Designing an antibody Fv against a TGS domain-containing protein

The target is a TGS domain-containing protein, or possibly one domain of it: MCCSMIPKIIKTGFSAIHLIYFFTAGPDEVKCWQIRRQTKAPQAAGAIHTDFERGFICAEVMKFEDLKELGSESAVKAAGKYRQEGKTYVVQDGDIIFFKFNVSGGGKK

The starting binder is an antibody Fv: VH: QVQLVQSGAEVKKPGASVKVSCKAFGYTDSVYFEHWVRQAPGQGLEWVGWILPILGQINYAQKFQGRVTMTRDTSISTAYMELSRLRSDDTAVYYCARFALVDGDLNIWGQGTMVTVSS VL: DIQMTQSPSSVSASVGDRVTIACRASESVNDYLNWYQQRPGKAPQLLIYAADDLASGVPSRFSGSGSGTDFTLTINSLQPEDFATYYCQQGKSDPVTFGGGTKLEIK

Computed backbone of the complex, before any changes:
Amino acid sequence: MCCSMIPKIIKTGFSAIHLIYFFTAGPDEVKCWQIRRQTKAPQAAGAIHTDFERGFICAEVMKFEDLKELGSESAVKAAGKYRQEGKTYVVQDGDIIFFKFNVSGGGKK
Amino acid sequence: QVQLVQSGAEVKKPGASVKVSCKAFGYTDSVYFEHWVRQAPGQGLEWVGWILPILGQINYAQKFQGRVTMTRDTSISTAYMELSRLRSDDTAVYYCARFALVDGDLNIWGQGTMVTVSS
Amino acid sequence: DIQMTQSPSSVSASVGDRVTIACRASESVNDYLNWYQQRPGKAPQLLIYAADDLASGVPSRFSGSGSGTDFTLTINSLQPEDFATYYCQQGKSDPVTFGGGTKLEIK
């Protein structure tokens, strides 16, 4: 669930120079990723590794602030604040993203 | 040229937990999903879940949600799958596998770990 | 969930025969379709990825075809080592699903 360090990291990071960050999270860890403002979701994934841009299908997104306020991912979903976003979505500062890819690779495209 | 080597066979009683390890040898720069797949004796293949190590993202099959935990120890290149509250129908060979995100030819399986759950 | 249906569930054939195995998805998986060979007591091995691309080291007598929902694995001129169980698997979306398998037996 939310910890006190996430809000501090978001606020003190690289926001002074057109940089924002987003998170990816698993049960045991949260990872923080830096990108430029106005970066679309496929390119945000691609900044981590180019394979991710090529494999991108969609992003499931919630705001860190909404998760903190509502207390759980299921509560965020119940409030309608857990969204599926496509290739044109511009990533926002403090987004928590679950990227969706084709999971066994090798598509012809 | 990655190889996956799994821990040895396990015998467990109902209600116990099992933790299977999967050690990787070799290196690839390609993005991969690390999957776990099981096969009950004489049966087909059943997906348990995957972890996407670079992002820390995990997805479990609904059937196993709440009983399975997938973890990694990067320092020893080892993945783990832990299954709790075992029952007799969890008896199976458990495979780890790596499926690359882009290069579909990169599809590597461990040798399998037999887990037997019996009273 | 995308259901993968293989047919036949088993087939008996002789060395030199041509064998065709079908796999049908309950909804389109585009070309995210793999075929595996599993010999008794061994892990599955990739034969075909992306519906029709031959995996490295796989003999050319194996071929795949299809897209969308209907897929076929073909083995031309069956060899003794080809007697195994074959699985299709979709990788378009979670959950990953496998076909029920086709056991190829020597006649």

Residues are numbered sequentially along each chain, and binder residues are marked heavy or light. All structures here are predicted, and each change is judged by how its modelled interface scores, not by experiment.

The site has a hydrophobic patch around target Ile48, Phe52 and Phe101, bordered by His49, Asp51 and strands carrying Thr24, Phe98 and Phe99. The heavy chain covers this region, while both chains hold the target loop running from Asn102 to Lys108. Each design is built on the incumbent, the best so far, which is initially the starting Fv.

The first design changes heavy valine 31 to lysine, in CDR-H1, and scores far below the incumbent. Valine rests against target His49, Asp51 and Phe52, and its backbone hydrogen bonds to Asp51. Lysine keeps only the His49 contact, and heavy Asp29 loses its backbone bond to that histidine. A long, charged side chain seems a poor fit at the edge of the hydrophobic patch.

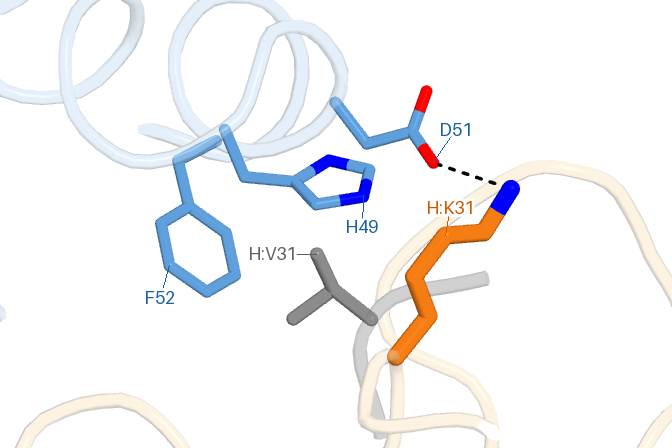
Heavy valine 31 to lysine, with the old side chain gray, the new one orange, and target His49, Asp51 and Phe52 blue. In every panel, a dashed line is a polar contact in that particular model; the text goes by what most predictions agree on, which may be fewer bonds.

Changing heavy glutamine 57 to tyrosine and light aspartate 53 to glutamine scores about level with the incumbent, so neither is kept. In CDR-H2, tyrosine preserves the contact with target Phe98 and the hydrogen bond to the Phe99 backbone, though packing against Phe99 and some neighbouring contacts go. Light Gln53 still touches target Lys108, without the salt bridge.

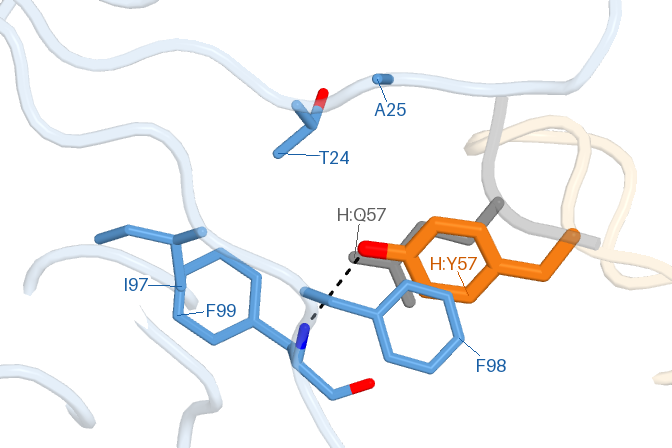
Heavy glutamine 57 to tyrosine, beside target Thr24, Phe98 and Phe99.

The next design changes heavy leucine 52 to isoleucine and light asparagine 34 to histidine. It scores above the incumbent, and both changes carry forward. Isoleucine, branched nearer the backbone, covers target Phe52 and Phe101 as leucine does. Histidine grazes target Ser104 and Gly105, where asparagine grazes only Ser104. Nearby, heavy Phe33 gains contact with target Asn102 and light Gly91 gains a backbone bond to Ser104, while heavy Trp50 and Leu55 lose some packing. The target loop may sit better, but neither change can be credited alone.

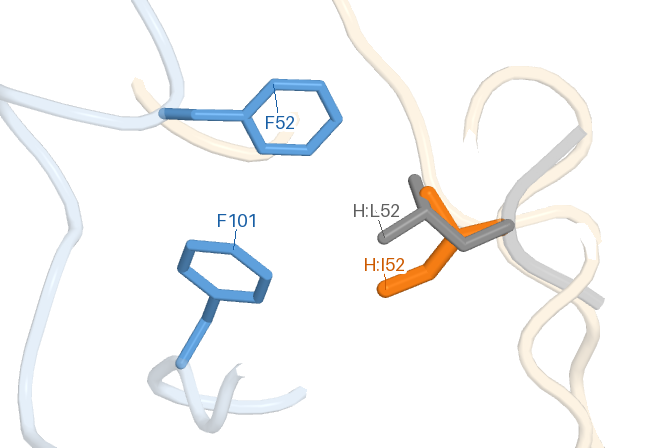
Heavy leucine 52 to isoleucine, with target Phe52 and Phe101.

Heavy valine 31 to tyrosine, paired with light tyrosine 49 to aspartate, scores far below the incumbent. Like lysine, heavy Tyr31 touches target His49 but gives up Asp51 and Phe52. Light Asp49, in the framework, brushes target Gly105 and Gly106, where tyrosine has no stable contact. The repeated loss makes heavy position 31 the likelier cause, although the light change may contribute.

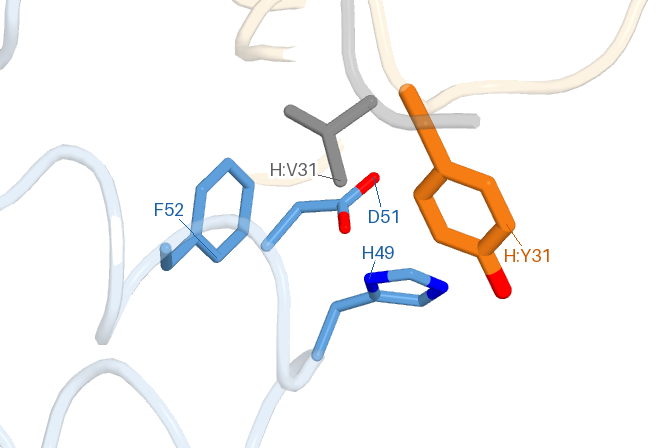
Heavy valine 31 to tyrosine, near target His49, Asp51 and Phe52.

With heavy leucine 101 to glutamine and light glycine 91 to histidine, the design scores far below the incumbent. The CDR-H3 leucine lies against target Phe52 and Phe101, and the CDR-L3 glycine bonds backbone to backbone with Val103 and Ser104. The variant cannot be placed reliably, so its contacts are unknown. A polar amide on the aromatic patch, or a ring crowding the target loop, could be responsible.

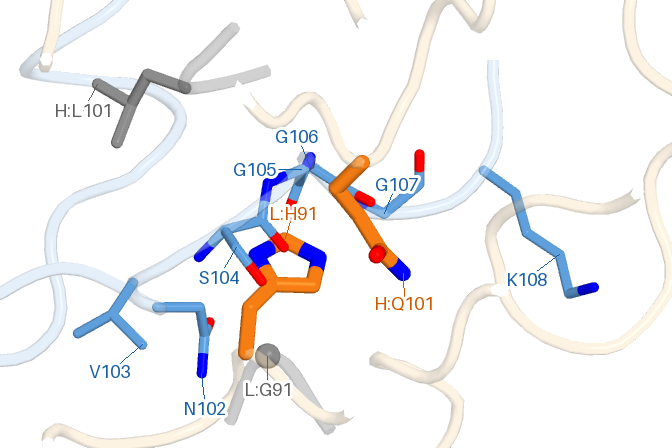
Heavy leucine 101 to glutamine and light glycine 91 to histidine, laid onto the incumbent's pose beside target Asn102 through Lys108.

Heavy leucine 101 to isoleucine, made alone, scores above the incumbent and replaces it. Isoleucine keeps the packing against target Phe52 and Phe101, while a backbone bond to Gly106 disappears. These contacts do not explain the gain, though the stiffer, beta-branched side chain may fit the rings better.

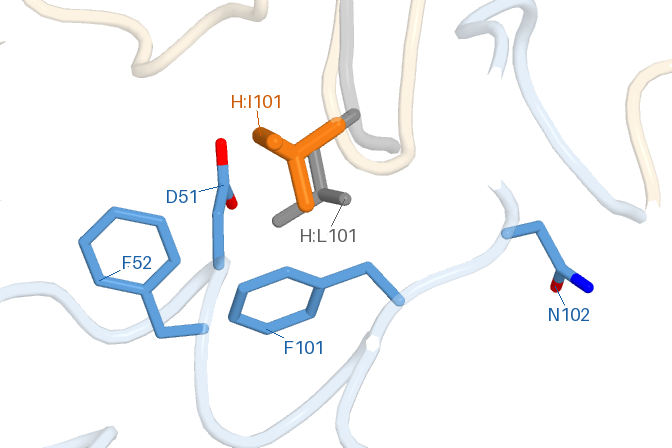
Heavy leucine 101 to isoleucine, with target Asp51, Phe52, Phe101 and Asn102.

A design combining heavy glutamine 57 to aspartate with heavy glycine 104 to aspartate scores far below the incumbent. No dependable pose emerges. Aspartate is shorter than glutamine and cannot donate a side-chain hydrogen bond, so it may lose the link to the target Phe99 backbone. The other change adds bulk and charge where glycine skims target Gly106, and could also matter.

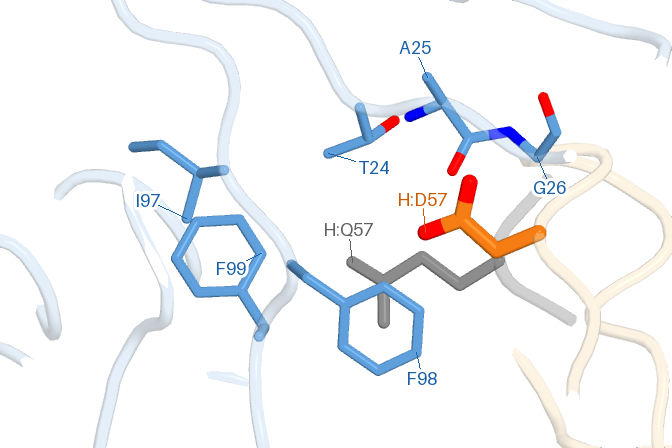
Heavy glutamine 57 to aspartate, laid onto the incumbent's pose near target Thr24, Phe98 and Phe99.

Next come light tyrosine 32 to valine and light aspartate 94 to tyrosine, which together score below the incumbent. Valine still touches target Asn102 and adds Gly106, but lacks the hydroxyl to hydrogen bond with Asn102. Light Tyr94 keeps contact with target Val103 and trades the Lys100 salt bridge for packing. Either polar loss, or the new ring's bulk, might account for the drop.

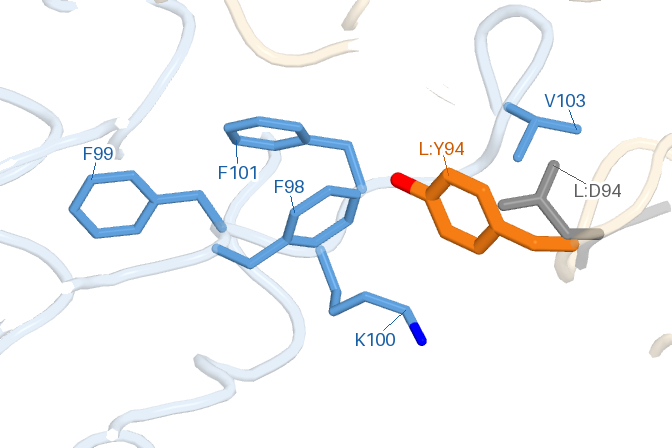
Light aspartate 94 to tyrosine, beside target Lys100 and Val103.

Changing heavy proline 53 to phenylalanine and light tyrosine 32 to lysine gives a design that scores far below the incumbent. Its placement is uncertain. Proline only brushes target Lys31 but may shape CDR-H2, and lysine removes the ring and hydroxyl that engage target Asn102. The effects cannot be separated.

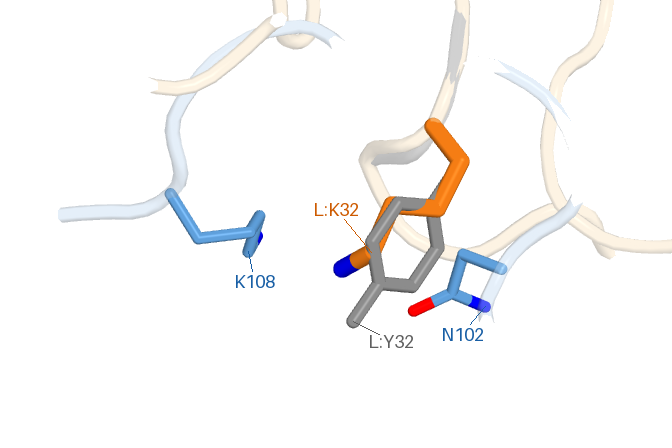
Light tyrosine 32 to lysine, laid onto the incumbent's pose with target Asn102 and Lys108.

Heavy aspartate 29 to tyrosine and heavy serine 30 to tyrosine together score far below the incumbent. Both original residues sit by target His49, the aspartate bonding through its backbone and the serine making glancing contact. Adjacent large rings may crowd this edge, but there is no trustworthy pose to confirm it.

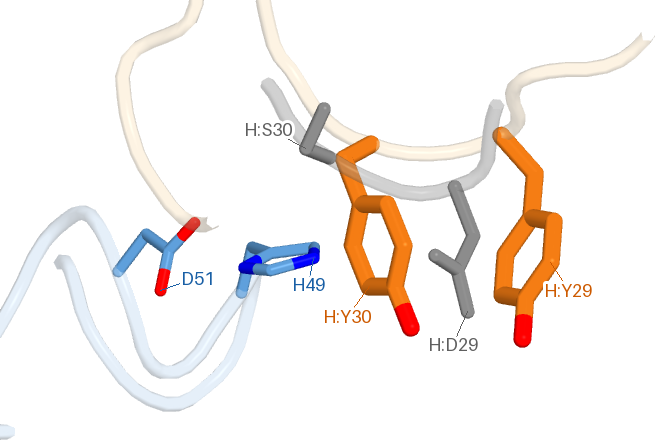
Heavy aspartate 29 and serine 30, each changed to tyrosine, laid onto the incumbent's pose near target His49 and Asp51.

The design with light glycine 91 to glutamate and light aspartate 94 to methionine scores far below the incumbent. The prediction does not settle on an arrangement. Methionine cannot form the salt bridge to target Lys100, and glutamate puts a side chain where the backbone closely approaches Val103 and Ser104. Both designs replacing this glycine fare badly, suggesting little room, although neither isolates it.

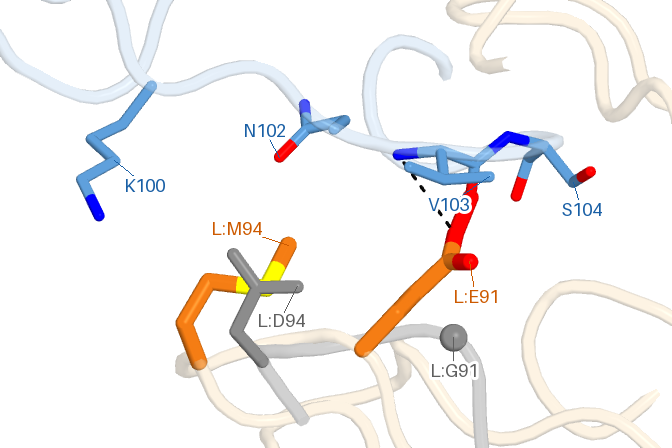
Light glycine 91 to glutamate and light aspartate 94 to methionine, with target Lys100, Asn102, Val103 and Ser104.

On its own, heavy glutamine 57 to leucine scores far below the incumbent. The new contacts cannot be read with confidence, but leucine's side chain cannot hydrogen bond to the target Phe99 backbone. Glutamine and tyrosine both do, so this position appears to need a donor with enough reach, which also fits the aspartate result.

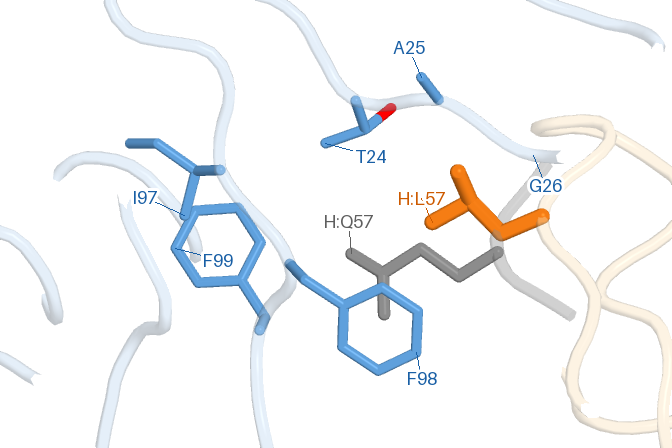
Heavy glutamine 57 to leucine, laid onto the incumbent's pose beside target Thr24, Phe98 and Phe99.

Heavy glycine 56 to valine, with heavy aspartate 103 to proline, scores roughly even with the incumbent, which stays. Valine retains the backbone bond to target Gly26 and adds packing against Ala25, Glu29 and Lys31. Proline exchanges a salt bridge to target Arg54 for contact with Gly106, Gly107 and Lys109. Gains and losses may cancel, or may all be small.

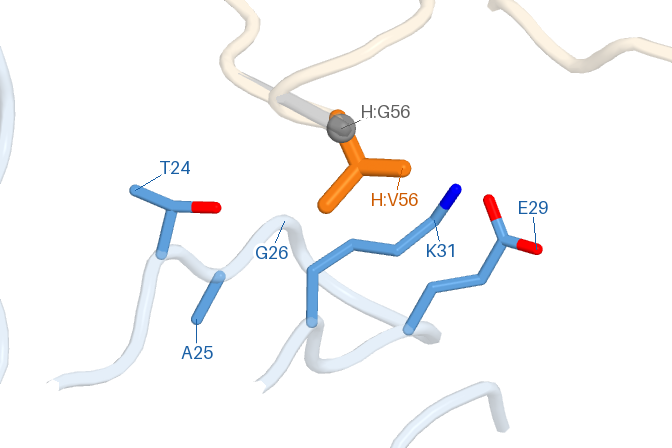
Heavy glycine 56 to valine, among target Ala25, Gly26, Glu29 and Lys31.

Light aspartate 94 to serine scores about the same as the incumbent and is not kept. The salt bridge to target Lys100 goes, and contact with Val103 becomes faint. The bridge therefore seems dispensable, which shifts suspicion in the earlier pairs toward light positions 32 and 91, without clearing bulky residues at 94.

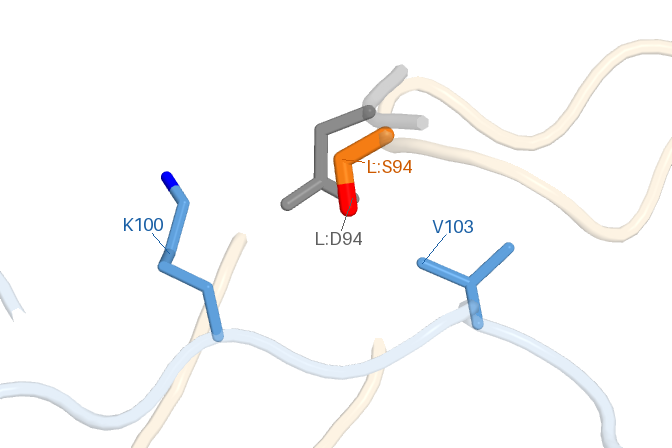
Light aspartate 94 to serine, with target Lys100 and Val103.

Changing heavy leucine 55 to tryptophan scores far below the incumbent. Leucine nestles among target Thr24, Ile48, Phe52 and Phe101, with a backbone bond to Thr24. With tryptophan the binder shifts, and the ring meets target Ala25, Val30, Leu67 and Ile96 instead. Heavy Gly56 loses its bond to target Gly26, and heavy Ile101 leaves target Phe101. The pocket is probably too small for an indole.

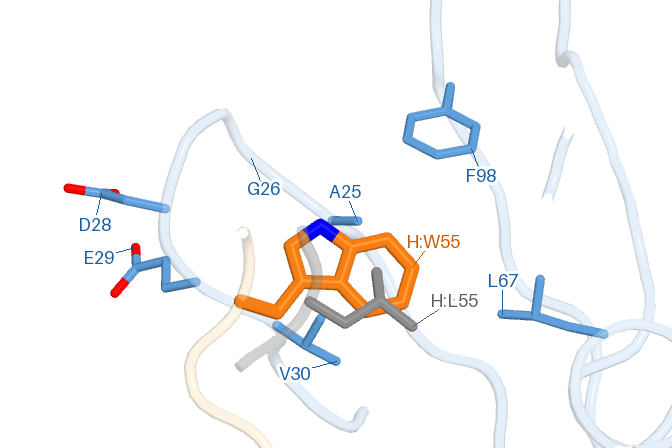
Heavy leucine 55 to tryptophan, with the old binder laid onto the new pose near target Ala25, Gly26, Val30 and Leu67.

The best design overall carries heavy leucine 52 to isoleucine, heavy leucine 101 to isoleucine and light asparagine 34 to histidine. It scores far above the start, with a confidently predicted interface in which light His34 now hydrogen bonds to the target Gly105 backbone.

Its sequence is: VH: QVQLVQSGAEVKKPGASVKVSCKAFGYTDSVYFEHWVRQAPGQGLEWVGWIIPILGQINYAQKFQGRVTMTRDTSISTAYMELSRLRSDDTAVYYCARFAIVDGDLNIWGQGTMVTVSS VL: DIQMTQSPSSVSASVGDRVTIACRASESVNDYLHWYQQRPGKAPQLLIYAADDLASGVPSRFSGSGSGTDFTLTINSLQPEDFATYYCQQGKSDPVTFGGGTKLEIK

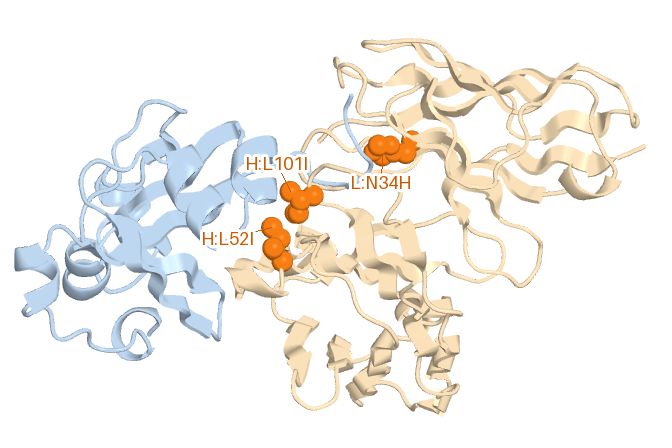
The whole final complex, with the target pale blue, the binder pale orange and side chains that differ from the start as orange spheres.

Against this target, the predictions favor compact aliphatic side chains around Phe52 and Phe101: heavy Val31, Ile52, Leu55 and Ile101. They favor a hydrogen bond donor at heavy 57 that reaches the target Phe99 backbone. Along the target loop, paired changes more tentatively support light Tyr32, His34 and Gly91, while the charge at light 94 appears optional. They argue against long or bulky residues at heavy 31, tryptophan at heavy 55 and a nonpolar residue at heavy 57, and, less certainly, against a polar residue at heavy 101 or large rings at heavy 29 and 30.